# Mutating a minibinder against a response regulator

The binder covered a largely helical surface of a response regulator from *Anatilimnocola floriformis*, where a hydrophobic patch lay between polar side chains and neighbouring loops. All structures and binding outcomes here were computed, and none was measured in an assay.

Target sequence: MSVEGNDVLVIDDNSDSAHVLALLLRSWGYRARIAYSALEGLDAAKSSKPKCIVSDIGMPGMTGYDLARLIRQDDQLRDVPLIAFTAYSEPHEALKAGFDSHLVKTTDPLLIKDLLAKIVTMDKRLDQSEDLIKKQGEVIAEARDVMREVHKDVKEIKEELKEVKEDVGQIKKEIKEKS

Starting 65-residue binder: MSERLREYERRFRAIKRKLEERVAEESGESREFYREALDIVRRREDNPDDPVGFYQIVLYVEPLV

In silico complex, binder last:
Amino acid sequence: MSVEGNDVLVIDDNSDSAHVLALLLRSWGYRARIAYSALEGLDAAKSSKPKCIVSDIGMPGMTGYDLARLIRQDDQLRDVPLIAFTAYSEPHEALKAGFDSHLVKTTDPLLIKDLLAKIVTMDKRLDQSEDLIKKQGEVIAEARDVMREVHKDVKEIKEELKEVKEDVGQIKKEIKEKS
Amino acid sequence: MSERLREYERRFRAIKRKLEERVAEESGESREFYREALDIVRRREDNPDDPVGFYQIVLYVEPLV
């Protein structure tokens, strides 16, 4: 199972996000390399061509969109599968920039595992099958639903924290006035 | 607080506890693997302002333990 074709390059300026994905990939038998910027990632890909690149888009300076365009212009790297891996769903812009797939960071890891297995075992010159395209659509749709629930929960947490902060402030004010 | 968030908080605490057990019980490369995961979990615990990162860590670390 450990073959040269299982090399996955993870590109994300958020160190914890990159590392947790790399640990997960390694647990599945992949070799996972990490780059913390688009430029570092491009340099790493040129130094040793990965089987697949998983990249965040919203990186400071050179974005993942810029990275995708540069990879697609490079004669040695243009055929490398690119997966956008983001906090927000941007599938239209990601595909336009040259990404083959788009996943949100809250995607079920089993769906990520299945997608990656299909990608790394698929010969690029045999073309991606209609099954892979359909699977990408299903994964994107499901991840979009999960992200919607996550954003709803984040909103509720922020409102609850605001209310707690206001309550604590009022209690502190009342304590101070009574002293 | 949503039921989903409370569930994820319970899962987060369980993950941390299991990682601490694995680090204490394992050796060599296995210990270092779990140590790296535990370091990530602890950094997230110290930085609560990244809710997407919180969910990502729970989802991705839970299968490791």

Each candidate was made from the best design so far and compared with it. Mutated positions belong to the binder, and the residues they touch belong to the target.

## Candidate 1

Glu36→Val in helix 2 was paired with Tyr60→Phe in helix 3. Glu36 had hydrogen-bonded to His19 and touched Leu23. Tyr60 had rested among Val20, Leu21, Leu24, Phe85 and Ile112, hydrogen-bonding to the Lys105 backbone.

Predicted affinity was reduced, and the starting design stayed. Both hydrogen bonds vanished, although the hydrophobic contacts persisted and Phe60 reached Pro109. Lost polar pairing may have mattered, but neither mutation could be blamed individually.

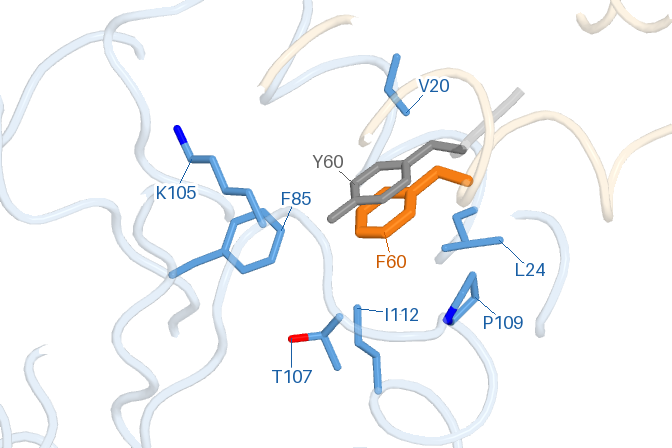
Tyr60→Phe near target Val20, Leu24, Phe85 and Lys105, with the old side chain gray, the new one orange and target residues blue. Each close-up shows one of several predicted models, with close polar atoms joined by dashes; some don't hold up in repeat predictions, and the text doesn't count them.

## Candidate 2

Arg43→Leu replaced the helix 2 residue that formed a salt bridge with Asp16. Leu59→Gln altered a helix 3 residue lying against Thr106 and Pro109.

The pair appeared highly detrimental to predicted binding and was dropped. No reliable bound arrangement emerged. Removing a charge pair and making a hydrophobic contact polar were both plausible causes.

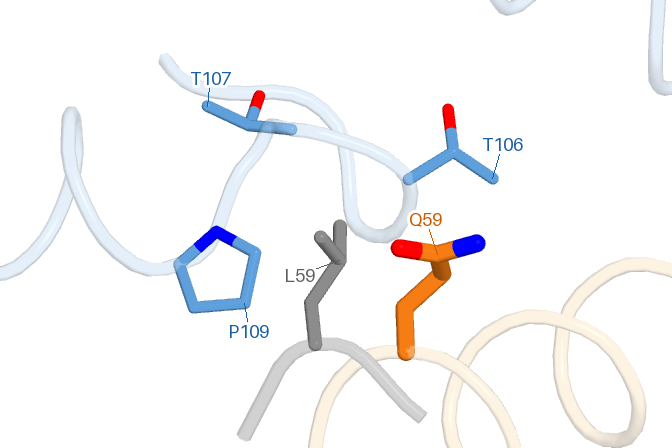
Leu59→Gln beside target Thr106, Thr107 and Pro109.

## Candidate 3

Ala37→Arg enlarged a helix 2 residue that only grazed Leu23, while Arg43→Gln neutralized the partner of Asp16.

These mutations left a much weaker predicted binder, which was discarded. Its placement on the target was uncertain. Glutamine could not form the salt bridge, and arginine may have been too bulky at position 37.

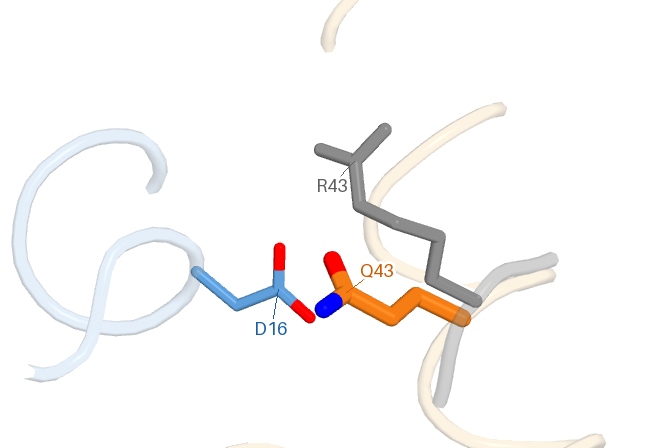
Arg43→Gln near target Asp16, with the variant laid onto the earlier design's pose.

## Candidate 4

Asp50→Asn changed a loop residue in marginal contact with Asn14. Leu64→Ile changed a helix 3 residue resting on Leu23 and Leu24.

The variant was predicted to engage the target about as strongly as the starting design, which was retained. Asn50 made no lasting contact, while Ile64 kept both leucines, suggesting that either isomer suited this hydrophobic spot.

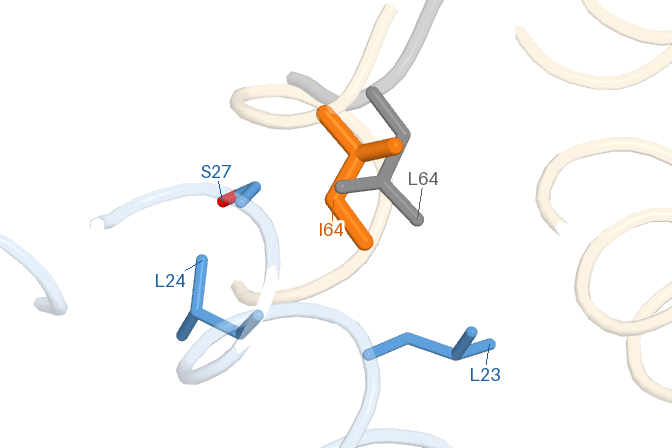
Leu64→Ile beside target Leu23, Leu24 and Ser27.

## Candidate 5

Pro51→Asp, early in helix 3, replaced a residue that lay against Val154.

This was an upgrade to predicted binding and became the best design so far. Asp51 had no persistent target contact, so the contacts did not explain the gain. Aspartate often stabilizes the amino end of a helix, which may have helped here.

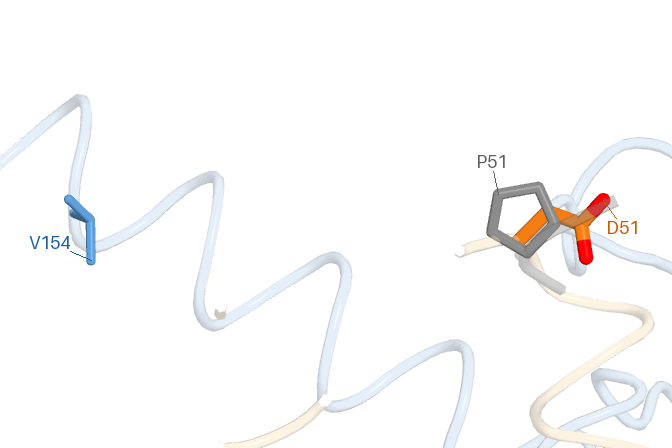
Pro51→Asp near target Val154.

## Candidate 6

Val52→Leu lengthened a helix 3 side chain that sat against Ala87 and Tyr88.

Predicted affinity turned out far lower, and valine stayed. Leu52 reached Ala87 but not Tyr88. Elsewhere, binder Leu59 lost Pro109, and binder Tyr60 lost Leu21 while gaining a hydrogen bond to the Thr107 backbone. The longer side chain may have displaced the helix.

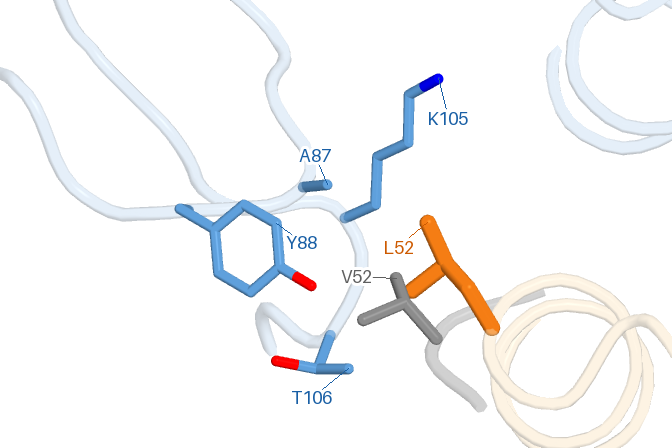
Val52→Leu among target Ala87, Tyr88, Lys105 and Thr106.

## Candidate 7

Val52→Thr kept the branched shape that met Ala87 and Tyr88 but exchanged a methyl for a hydroxyl.

Modelled affinity was sharply reduced, and the mutation was rejected. Thr52 held no stable contact, and binder Tyr60 again lost Leu21. Together with the leucine result, this suggested that the site needed both compactness and a nonpolar surface.

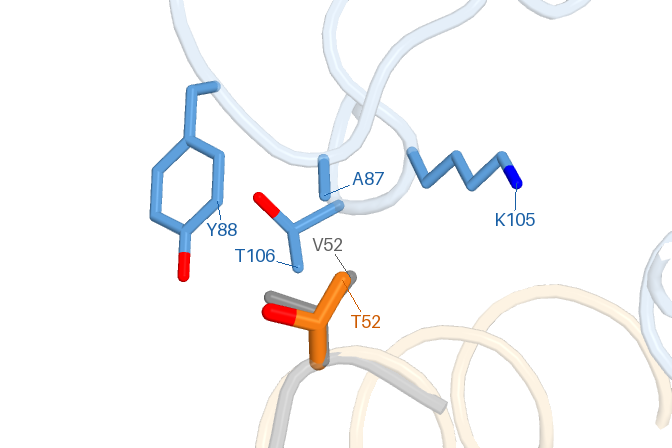
Val52→Thr among target Ala87, Tyr88, Lys105 and Thr106.

## Candidate 8

Glu36→Gln removed the charge from a residue that contacted His19 and Leu23 and now also formed a salt bridge with Arg26. Leu64→Val shortened the side chain covering Leu23 and Leu24.

The combination appeared very damaging to predicted binding and was set aside. No trustworthy complex was obtained. Either the missing charge or valine's shorter reach could have been responsible.

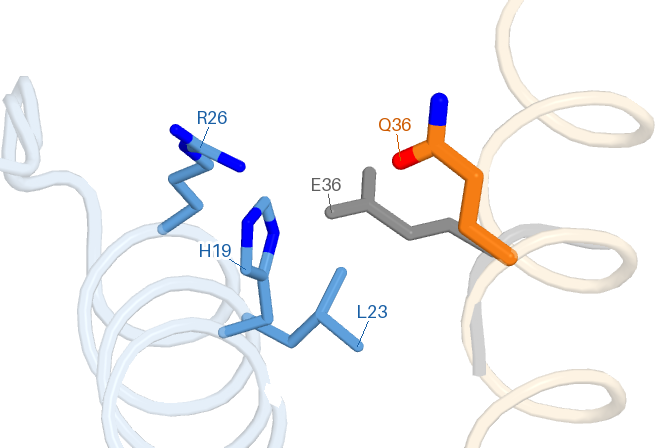
Glu36→Gln near target His19, Leu23 and Arg26, with the variant laid onto the earlier design's pose.

## Candidate 9

Gln56→Glu charged a helix 3 residue that hydrogen-bonded to Ser17 and touched Val20 and Lys105. Tyr60→Phe removed the hydroxyl directed at the Lys105 backbone.

The pair left a far weaker predicted binder and was not kept. Glu56 retained Ser17 and Lys105 but lost Val20, while Phe60 kept its packing without the hydrogen bond. Partly burying a charge beside the hydrophobic patch may have been costly, though the effects were not separated.

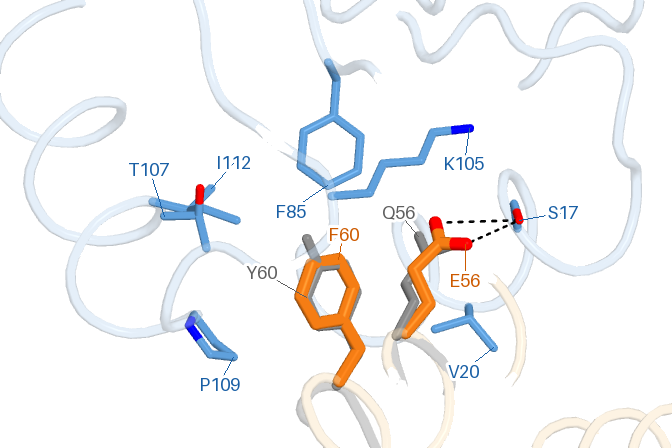
Gln56→Glu and Tyr60→Phe near target Ser17, Val20, Phe85 and Lys105.

## Candidate 10

Arg43→Tyr put an aromatic ring in place of the salt bridge to Asp16.

This variant engaged the target far less strongly in the prediction, so arginine stayed. Tyr43 merely leaned on Asp16, and a replacement salt bridge from binder Arg44 did not rescue it. This single mutation implied that positive charge mattered at position 43 itself, consistent with the leucine and glutamine candidates.

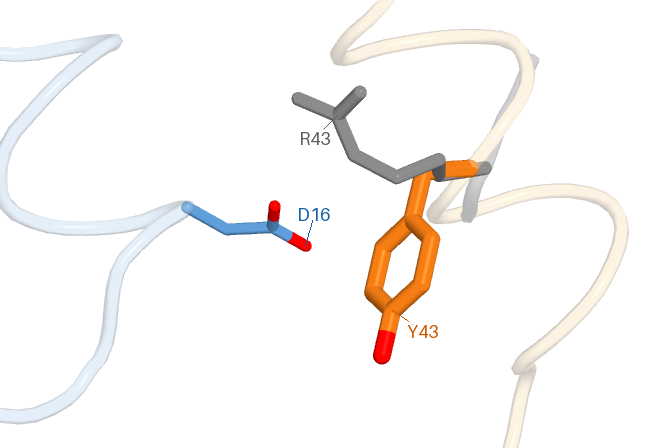
Arg43→Tyr beside target Asp16.

## Candidate 11

Pro63→Ala and Leu64→Ile changed the end of helix 3. Pro63 had touched Leu24 and Pro109, and Leu64 had covered Leu23 and Leu24.

The pair was an upgrade to computed binding and became the best design so far. Ala63 kept only Pro109, while Ile64 kept both leucines. Binder Phe33 gained Ser27, and binder Gln56 added a hydrogen bond to the Ser17 backbone. Removing proline may have let the helix settle better, but neither mutation was tried alone.

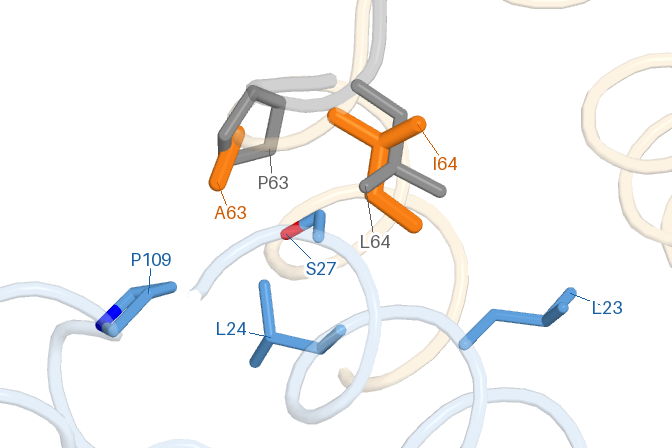
Pro63→Ala and Leu64→Ile near target Leu23, Leu24, Ser27 and Pro109.

## Candidate 12

Ala37→Tyr placed a large ring where alanine had just brushed Leu23.

Predicted affinity turned out much lower, and alanine remained. Tyr37 touched Val20 and Leu23 and hydrogen-bonded to the backbones of Val20 and Leu24. However, binder Ile64 lost both leucines and binder Gln56 lost its backbone hydrogen bond. The ring probably wedged existing contacts apart.

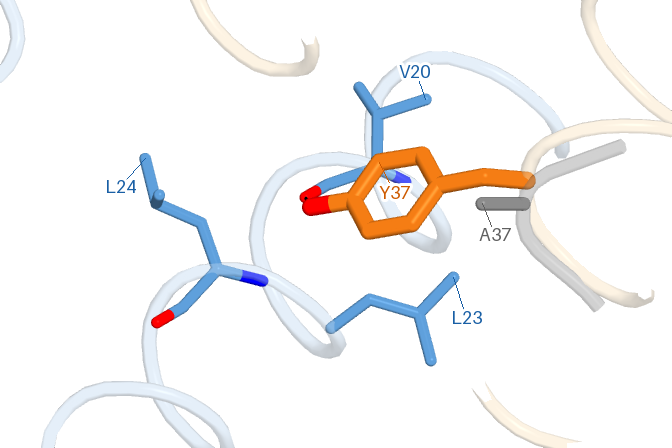
Ala37→Tyr against target Val20, Leu23 and Leu24.

## Candidate 13

Arg4→His in helix 1 accompanied Gly53→Leu in helix 3. Neither original residue had consistently touched the target.

Predicted affinity improved, and both mutations were carried forward. His4 still made no lasting contact, whereas Leu53 lay against Asp16 and Ser17. Leucine may have filled a gap and steadied the helix better than glycine, although its contribution was not isolated.

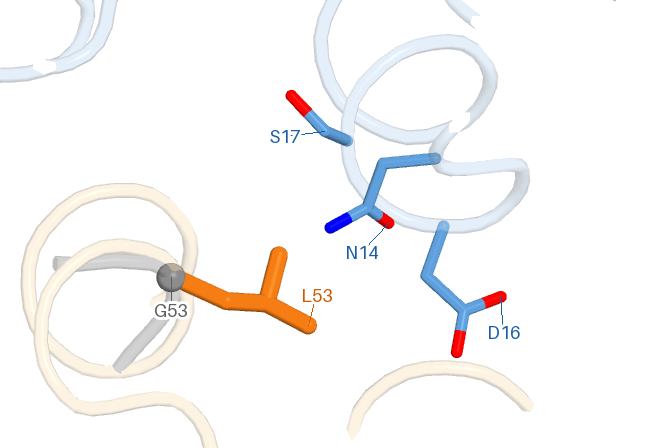
Gly53→Leu near target Asn14, Asp16 and Ser17, with the old binder laid onto the new pose.

## Candidate 14

His4→Arg restored the original residue at a position without steady contacts. Tyr60→Met replaced the ring that spanned the hydrophobic patch and bonded to the Lys105 backbone.

The pair appeared roughly inconsequential for predicted binding and was not adopted. Met60 kept Val20, Leu21, Leu24 and Phe85 but lost Pro109, Ile112 and the hydrogen bond. Binder Glu36 also lost its salt bridge to Arg26. Covering the heart of the patch was apparently enough in this design.

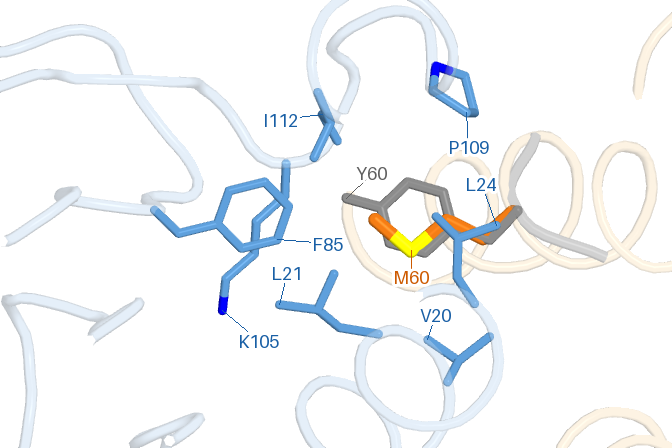
Tyr60→Met among target Val20, Leu21, Leu24 and Phe85.

## Candidate 15

Met1→Tyr changed the binder's first residue, which had no regular target partner, and Tyr60→Met again replaced the ring on the patch.

This left an about equally good predicted binder, and the best design so far stood. Tyr1 found no stable partner, and Met60 repeated its earlier contacts. The repeat supported the inference that a flexible hydrophobic side chain could substitute for tyrosine.

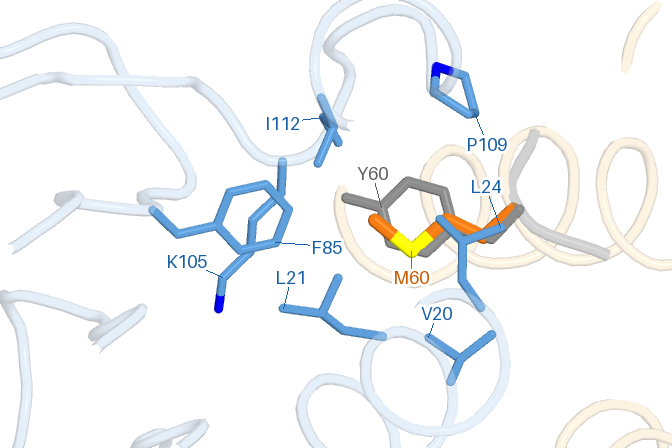
Tyr60→Met near target Val20, Leu24, Phe85 and Pro109.

## Candidate 16

Ile57→Val trimmed a helix 3 residue that skimmed Val20. Tyr60→Arg introduced a charge where tyrosine had filled the patch.

The variant was predicted to engage the target far less strongly and was discarded. Val57 still skimmed Val20. Arg60 kept Val20, Leu24 and the Lys105 backbone bond but lost Leu21, Phe85, Pro109 and Ile112. Polar contacts to Asn14, the Ser17 backbone and Arg26 also disappeared. Charge in a hydrophobic site was the likelier, though unproven, cause.

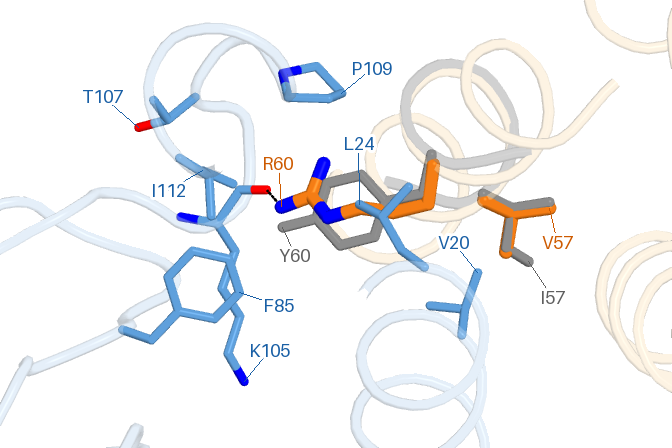
Ile57→Val and Tyr60→Arg near target Val20, Leu24, Phe85 and Lys105.

## Candidate 17

Leu53→Val shortened the residue against Asp16 and Ser17, while Tyr60→His put a smaller ring on the patch.

The pair was about neutral for predicted binding and was not carried forward. Val53 kept only Ser17. Like methionine, His60 held Val20, Leu21, Leu24 and Phe85 without the backbone hydrogen bond, again suggesting that this bond was dispensable here.

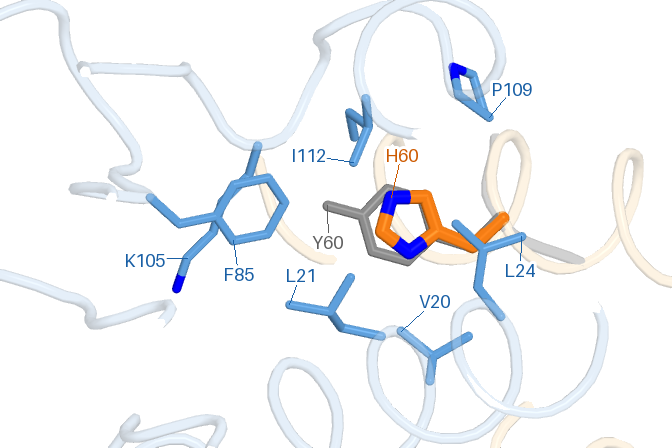
Tyr60→His among target Val20, Leu21, Leu24 and Phe85, with the old binder laid onto the new pose.

## The final design

Candidate 13 was the best overall, carrying Arg4→His, Pro51→Asp, Gly53→Leu, Pro63→Ala and Leu64→Ile. Its predicted binding was far better than the starting design's, and its interface was modelled with confidence.

Final sequence: MSEHLREYERRFRAIKRKLEERVAEESGESREFYREALDIVRRREDNPDDDVLFYQIVLYVEAIV

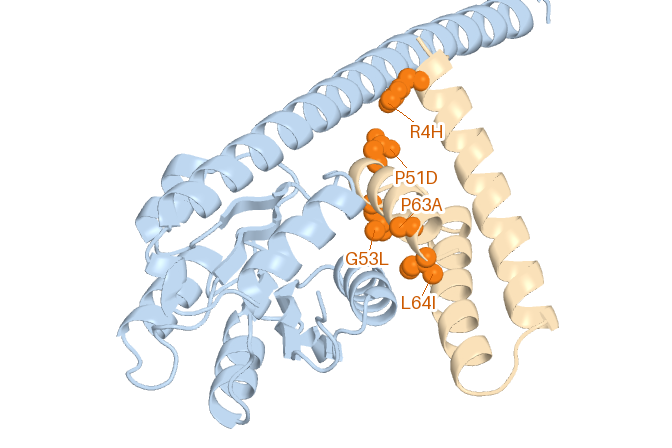
The final complex, with the target pale blue, the binder pale orange and side chains that differ from the start as orange spheres.

## What the predictions favored

Binder helices 2 and 3 carried the interface. The predictions favored a largely uncharged side chain at position 60 covering target Val20, Leu21, Leu24 and Phe85. Tyrosine, methionine and histidine all served, while both phenylalanine candidates fell behind with other mutations present. Leucine or isoleucine suited position 64, and binder Phe33, Ile40 and Leu59 completed the hydrophobic face.

Around it, the best design kept Arg43 opposite target Asp16, Glu36 opposite His19 and Arg26, and neutral Gln56 on Ser17. Position 52 needed compact, nonpolar valine. Aspartate was preferred to proline at 51, and Leu53 and Ala63 each arrived within a favorable pair.

The changes to avoid were bulk at position 37, extra length or polarity at 52, loss of charge at 43 and, less certainly, loss of charge at 36 or added charge at 56 or 60.